Our target was benzil reductase, an enzyme that forms (S)-benzoin. The site brought together helices, strands and loops, including an acidic stretch near the C-terminus.

The target sequence: MIPLRRILIWISGASAGLGAALAATIPFENAELVDISRRGGTPGAQHVAADLADPESWPLVDKDFRQRIEAGDPELVVFIHNAGTLTPLGSADRVDTQQYTRNVLLNSAAALVLGHSFLSALSGRNCEQHLIMVSSGAAMRPHEGEASYCAAKAGIDQWVRTVGLEQRHRSPGCRVISVSPGSIDTDMQAELRASSPDEVPVSQRFREMEALGQLAKPEIVARTIWSLLDRDLETGAVLHIRDVT

The starting nanobody: QVQLQESGGGLVQAGGSLRLSCAASGRTSSIKAMGWFRQAPGKEREFVATITFLLGTTYYTDSVKGRFTISRDNAKNTVYLQMNSLKPDDTAVYYCAAKEHVGGSYLPPESYDYWGQGTQVTVSS

Structure prediction before any mutation:
Amino acid sequence: MIPLRRILIWISGASAGLGAALAATIPFENAELVDISRRGGTPGAQHVAADLADPESWPLVDKDFRQRIEAGDPELVVFIHNAGTLTPLGSADRVDTQQYTRNVLLNSAAALVLGHSFLSALSGRNCEQHLIMVSSGAAMRPHEGEASYCAAKAGIDQWVRTVGLEQRHRSPGCRVISVSPGSIDTDMQAELRASSPDEVPVSQRFREMEALGQLAKPEIVARTIWSLLDRDLETGAVLHIRDVT
Amino acid sequence: QVQLQESGGGLVQAGGSLRLSCAASGRTSSIKAMGWFRQAPGKEREFVATITFLLGTTYYTDSVKGRFTISRDNAKNTVYLQMNSLKPDDTAVYYCAAKEHVGGSYLPPESYDYWGQGTQVTVSS
Repeated sequence: MIPLRRILIWISGASAGLGAALAATIPFENAELVDISRRGGTPGAQHVAADLADPESWPLVDKDFRQRIEAGDPELVVFIHNAGTLTPLGSADRVDTQQYTRNVLLNSAAALVLGHSFLSALSGRNCEQHLIMVSSGAAMRPHEGEASYCAAKAGIDQWVRTVGLEQRHRSPGCRVISVSPGSIDTDMQAELRASSPDEVPVSQRFREMEALGQLAKPEIVARTIWSLLDRDLETGAVLHIRDVT
Repeated sequence: QVQLQESGGGLVQAGGSLRLSCAASGRTSSIKAMGWFRQAPGKEREFVATITFLLGTTYYTDSVKGRFTISRDNAKNTVYLQMNSLKPDDTAVYYCAAKEHVGGSYLPPESYDYWGQGTQVTVSS
């Protein structure tokens, strides 16, 4: 058997934390990996240099989706949207306006626009198609000091549910899912734990979890996320990693 | 456009073993999973096991876990069901099935697009 199997993978924010763990645990040999990030640095990845808080950078990602998909007739395409920011932490009425605007653009708008761009690039294609949005428990529970992050993740979850209904009518459709990865030992989690509990009360709970050794290892969470590619899930599913036993 | 051919059925004593094979031909590049269902006389067709082609993930009905193993020969587009410690209750016609679409459930027969003609397995006491 000699057919070449072409696999395209995009991961946003692939240079640190869960994104780096996802890049390091790809379950396919010879996949073409593209990191969508400002600075790059992911071993073995091509890099789309994009500041996702800047809407003028979003067409660069759109162009990369279209060009790579058209260039080689892939068998499998996967986009994992993982990029996000907690900055600025604090009460919605007291945070810096410019930082808050960038947060909303990066966490909420970019997710939906890049999801749209990925699906548009695959329209009419017969390859196997997966879109995974990395969400958070913040989508379902309010956390003081994280209002824009909570809203963004809730919006992503509902977008995924809605797009899943649409994609069920395609042949083939894209399997679009949202996964909350739980509390992972990453620099983002450490930033949350370092915030004042007076402004961000959930920080105290996460300090307690860290002290008890309850933060998950990024590599284990990443492998579980990869297993979702052929799990018994419907397009539009919104799940927490603990629901995958 | 996909044809499935089962083989390996037959008569075996309780506690014995059989190995079923299902060879796929035609437009086999479209197949995303293959599995086995069975139908005993007077009963509905029930799920036995499936294996996915992307990651090799396996699913089994509870009554066969630990006794049956599904596996795949990628080079031959063939899926096998190794059946050990067979019981009279395993007596049925075993059908191979193939699924073209990723996603959805792998358990209900409605999710599968192609079916073989079946092979009889009879387990005597």

Structures and outcomes alike were computed from models of the interface, not measured. Numbering ran sequentially along each chain, with no antibody scheme. Every mutated residue belonged to the nanobody, and its partners to the target. Each candidate was compared with the parent sequence, the best design up to that point.

We began in CDR3 with G103L and S105H. Gly103 had grazed the target's Arg175 and Leu233, and Ser105 had hydrogen-bonded to Asp232. This candidate was predicted to bind far better and became the parent sequence. Leu103 settled against Gly173, Arg175 and Thr235, while His105 bonded to Asp232 and lay along Leu233 and Glu234. The added packing probably helped, though neither mutation could claim sole credit.

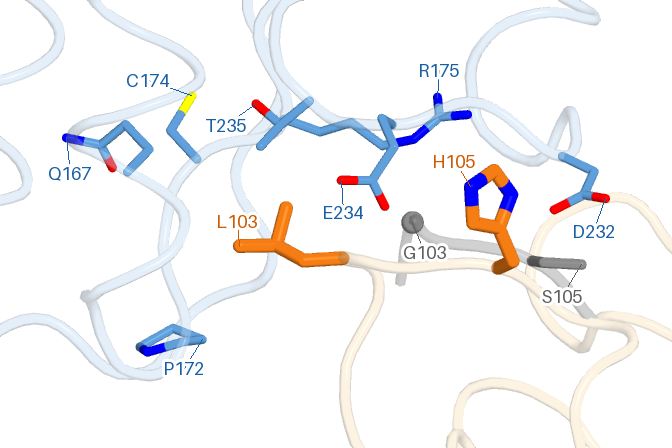
G103L and S105H near target Arg175, Asp232 and Thr235, with old side chains gray, new ones orange and target residues blue. These views use one predicted model apiece and draw its polar contacts as dashes; the text counts only contacts that most of the models share.

Next came L55K, T57N, L103Q and Y106K. Leu55 had rested on the target's Pro27 and Phe28, Thr57 had bonded to Asp230, Leu103 had met Arg175, and Tyr106 had covered Asp230 and Asp232. Expected affinity fell sharply. The model could not place this binder reliably, perhaps because so much nonpolar surface had turned polar.

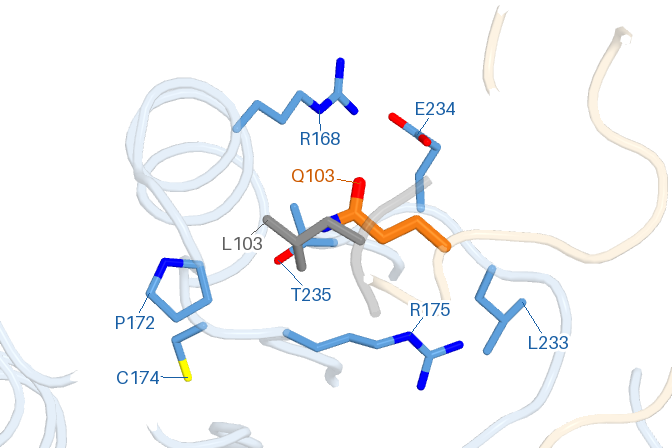
L103Q laid onto the earlier pose, near target Cys174, Arg175 and Thr235.

Y59R replaced a CDR2 tyrosine that hydrogen-bonded to the target backbone at Asp230 and Asp232. By the model, it was less likely to bind. Arg59 lost those bonds and sat near the target's Arg231, suggesting repulsion even within an acidic stretch.

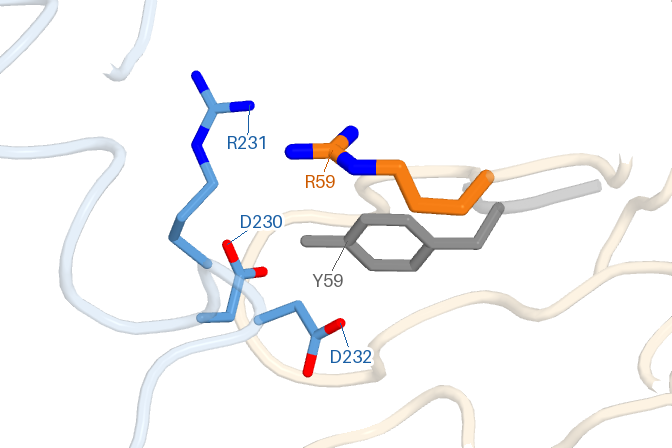
Y59R beside target Asp230, Arg231 and Asp232.

G104D changed a glycine that only brushed the target from Asp232 to Glu234. It was expected to enhance affinity, and it was kept. Asp104 itself made little contact, but the binder's Leu54 reached Leu76, Leu103 reached Cys174, and Val102 gained a backbone hydrogen bond to Arg175, while Thr57 lost its bond to Asp230. The benefit may have come indirectly, through loop shape.

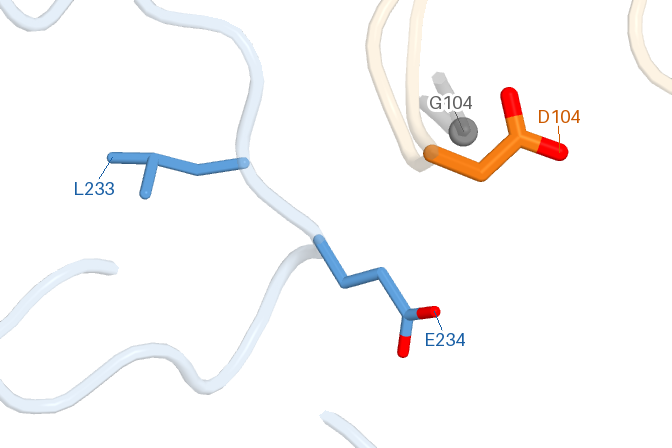
G104D beside target Leu233 and Glu234.

D113S altered a CDR3 aspartate with no lasting target contact. Predicted binding was essentially unchanged, and the parent sequence stayed. Ser113 found no partner either, which probably explained the indifference.

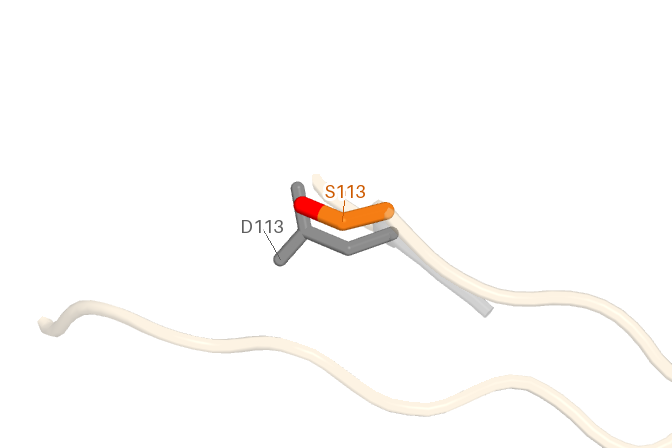
D113S, with no target residue close enough to draw.

Then came Y59F, L103Q, D104H and L107R. Tyr59 had bonded to the target backbone and Leu103 had packed against Gly173 and Thr235, whereas Asp104 and Leu107 had hardly reached the surface. The candidate was about as likely to bind, by the model, and was set aside. Phe59 kept packing but lost its hydrogen bonds. Gln103 bonded to the Arg170 backbone, His104 bonded to Arg168 and Glu234, and Arg107 formed a salt bridge with Asp232. Gains and losses may have cancelled.

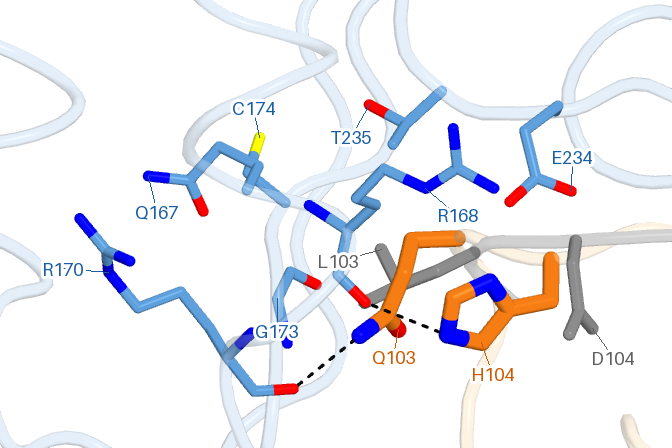
L103Q and D104H near target Arg168, Arg170 and Glu234.

L54M exchanged a CDR2 leucine nestled among the target's Phe28, Leu76 and Leu229. It was predicted to bind far worse. No dependable pose emerged. Methionine is also hydrophobic, so this patch may have needed leucine's shorter, branched shape.

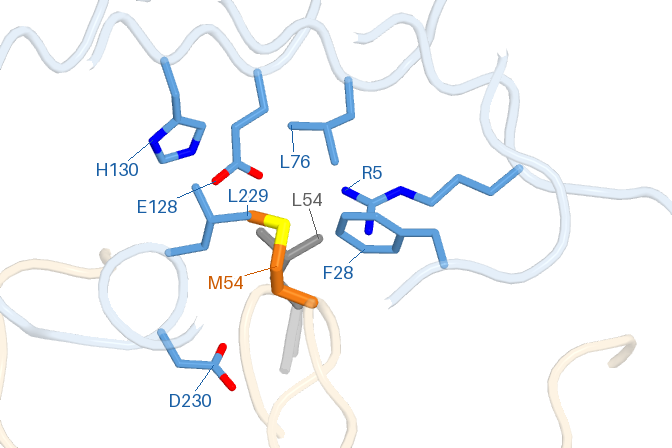
L54M near target Phe28, Leu76 and Leu229.

D104W put tryptophan where aspartate had skimmed the target's Leu233 and Glu234. The mutation was expected to reduce affinity greatly. Trp104 packed against both, plus Arg175 and Thr235, but the binder's Val102 lost its hold on Glu128 and Arg175. The large ring apparently made its contacts at a neighbour's expense.

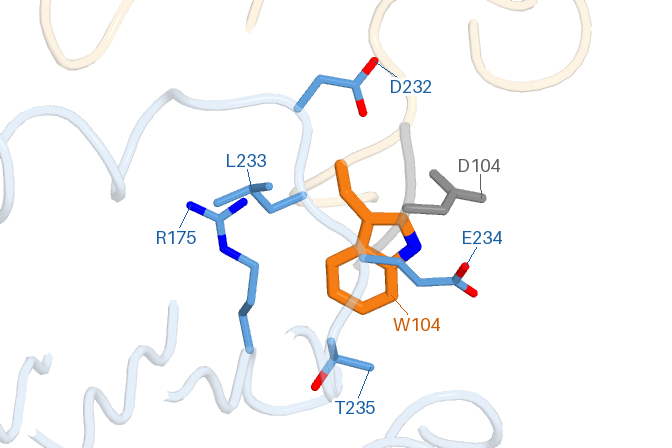
D104W near target Arg175, Leu233, Glu234 and Thr235.

D104G arrived together with Y106F. Asp104 had made only glancing contact, while Tyr106 had lain across the target's Asp230, Arg231 and Asp232. The pair was predicted to bind worse. Phe106 preserved the tyrosine's contacts and Gly104 bonded to Glu234, but the binder's backbone bonds to Arg175 and Thr235 vanished. Given the earlier G104D result, glycine was the likelier cause.

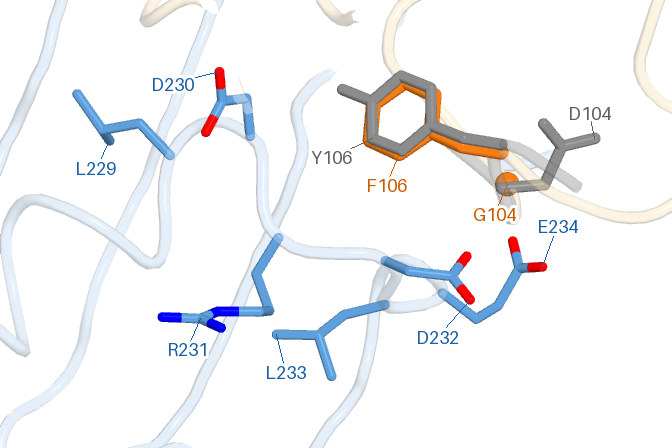
Y106F and D104G near target Asp230, Asp232 and Glu234.

T57S trimmed a threonine that now only grazed the target's Asp230. Expected affinity held about level, and the parent sequence was retained. Ser57 hydrogen-bonded to Asp230 while the binder's Leu54 left Leu76, possibly an even trade.

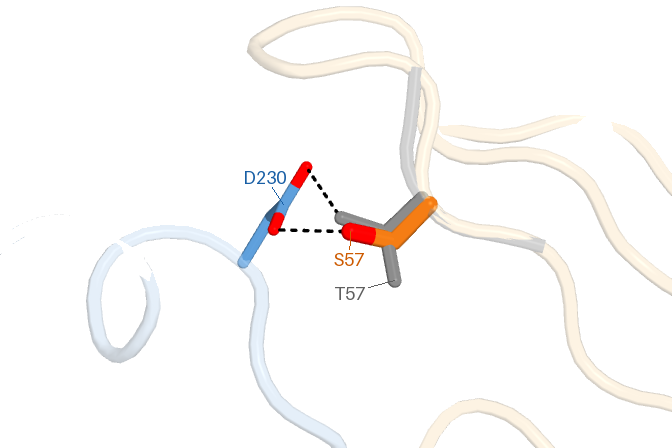
T57S beside target Asp230.

Another candidate combined H101S, H105S, P108K and S111N in CDR3. Of the old residues, only His105 had steadily engaged the target, from Asp232 to Glu234. The model made this one more likely to bind, and it became the parent sequence. Ser105 simply hydrogen-bonded to Asp232, and the other three still lacked steady partners. The binder's Thr57 regained Asp230, while Leu54 lost Leu76. These contacts did not explain the gain.

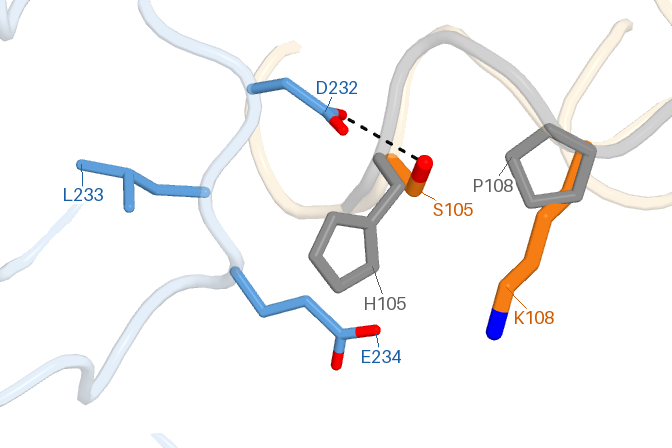
H105S and P108K, with target Asp232, Leu233 and Glu234.

T52K, L54M, L55S and Y106K followed. Thr52 had bonded to the target's Asp230, both leucines had leaned on Phe28, and Tyr106 had spanned Asp230 to Asp232. Predicted binding was much worse. The pose shifted: Lys52 and Met54 met Glu128, Ser55 scarcely reached Arg5, and Lys106 paired with Asp232. The binder's Lys32 lost its salt bridge to Glu128. New charge pairs seemingly could not replace the hydrophobic footing.

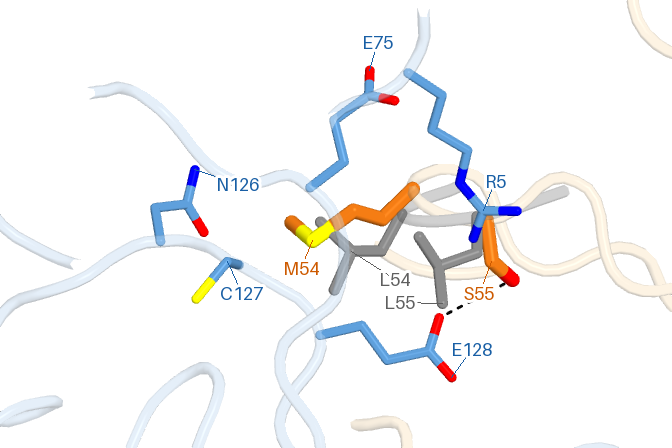
L54M and L55S near target Arg5 and Glu128, with the old binder laid onto the new pose.

L103G removed a side chain that touched the target's Arg168, Gly173, Cys174, Arg175 and Thr235. This was expected to reduce affinity. Gly103 kept the backbone hydrogen bond with Thr235 but lost the packing, which pointed to a contribution from the leucine side chain itself.

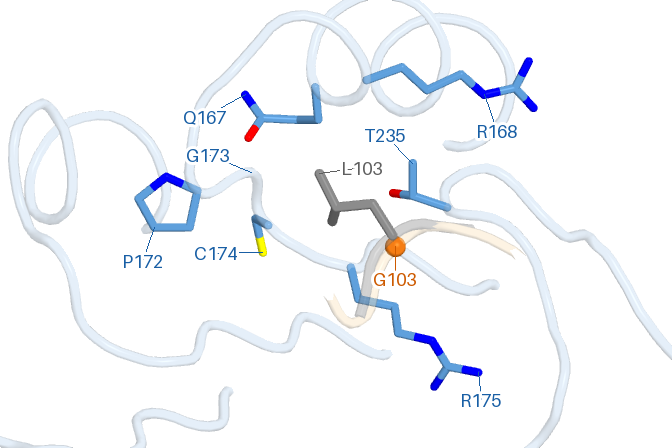
L103G near target Arg168, Cys174, Arg175 and Thr235.

We then saw K32T, Y59A, L103F and Y106D. Lys32, in CDR1, had paired with the target's Glu128, Tyr59 and Tyr106 had held Asp230 and Asp232, and Leu103 had sat by Arg175. This candidate was far less likely to bind, by the model, and gave no trustworthy pose. Lost anchors and a new negative charge near target aspartates were both plausible causes.

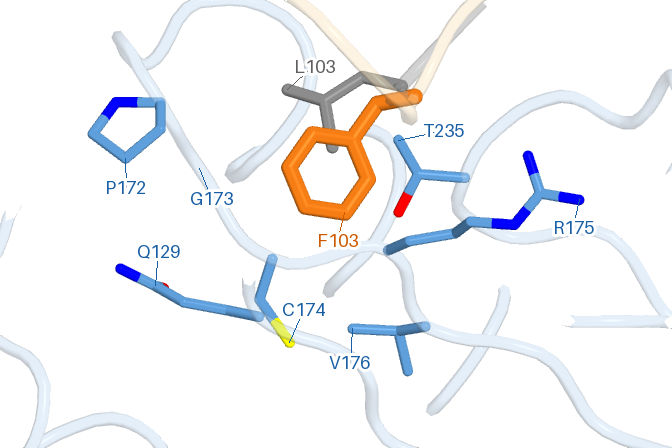
L103F laid onto the earlier pose, near target Gly173, Arg175 and Thr235.

L55H changed the leucine lying against the target's Pro27, Phe28, Ser227 and Asp230. Expected affinity dropped steeply. His55 kept all of these contacts except Ser227, so contacts alone hardly accounted for the size of the loss. A polar ring probably suited the nonpolar proline and phenylalanine poorly.

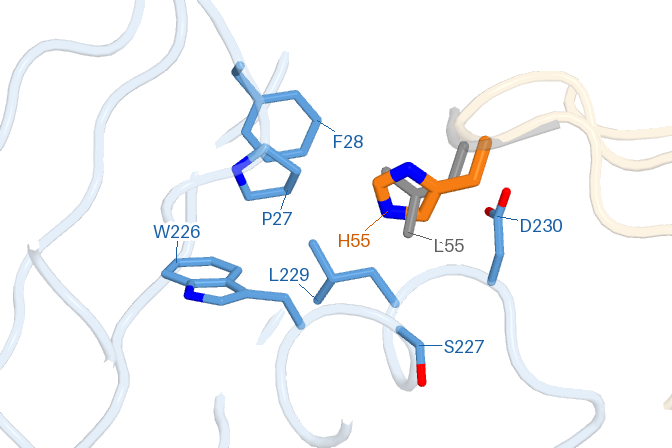
L55H near target Pro27, Phe28, Ser227 and Asp230.

E100G, D104G, K108P and N111S changed positions without steady contacts, apart from Asp104 brushing the target's Leu233 and Glu234. The candidate was predicted to bind worse. The replacements were just as detached, leaving no direct explanation, although glycine at 104 again accompanied the poorer prediction.

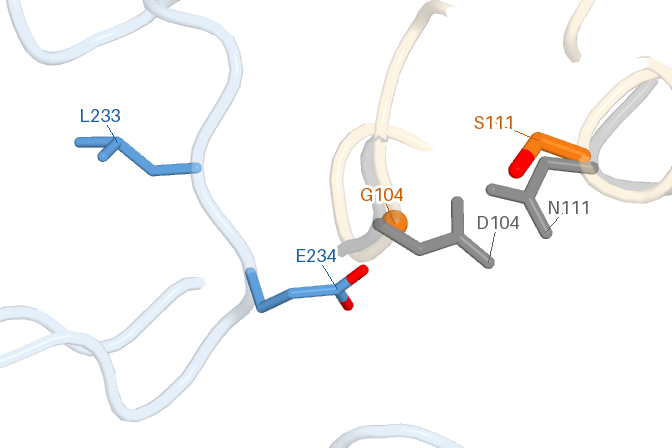
D104G and N111S, with target Leu233 and Glu234.

T52R, L54F, Y59F and D104Y were also tried together. Thr52 and Tyr59 had bonded to the target's Asp230, Leu54 had touched Phe28 and Leu229, and Asp104 had lain at the margin. Binding was predicted to be far worse. Arg52 took over Glu128 from the binder's Lys32, Phe54 moved toward Arg5 and Leu76, Phe59 lost its hydrogen bonds, and Tyr104 met Arg168. Bulkier residues may have pushed CDR2 out of place.

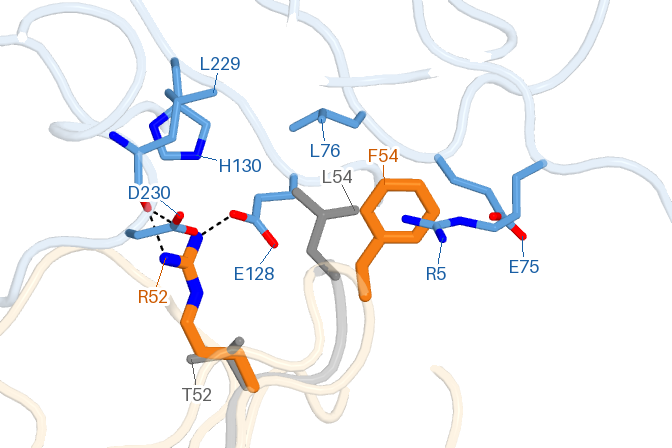
L54F and T52R near target Arg5, Leu76 and Glu128, with the old binder laid onto the new pose.

The best design overall therefore carried H101S, G103L, G104D, P108K and S111N, with position 105 back at its original serine. It was predicted to bind far better than the start, and its interface was modelled with confidence.

Its sequence: QVQLQESGGGLVQAGGSLRLSCAASGRTSSIKAMGWFRQAPGKEREFVATITFLLGTTYYTDSVKGRFTISRDNAKNTVYLQMNSLKPDDTAVYYCAAKESVLDSYLKPENYDYWGQGTQVTVSS

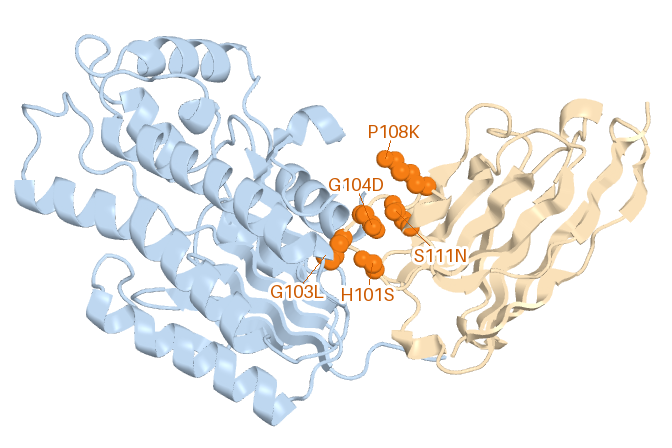
The whole final complex, with the target pale blue, the binder pale orange and side chains that differ from the start as orange spheres.

So what did this target want from a binder? The predictions favored leucines at 54 and 55 on the hydrophobic patch around the target's Phe28, and another at 103, against Gly173, Arg175 and Thr235. Along the target's Asp230 and Asp232, the favored design placed neutral hydrogen-bonding side chains, Thr52, Thr57, Tyr59 and Ser105, with an aromatic ring at 106; serine served about equally at 57. It also kept the binder's Lys32 paired with Glu128 and Val102 against Arg175. At 104, the predictions preferred aspartate to glycine or tryptophan, despite how little it touched.

They argued against methionine at 54, polar residues at 55, arginine at 59 and glycine at 103, and against new contacts that came at the cost of the existing anchors.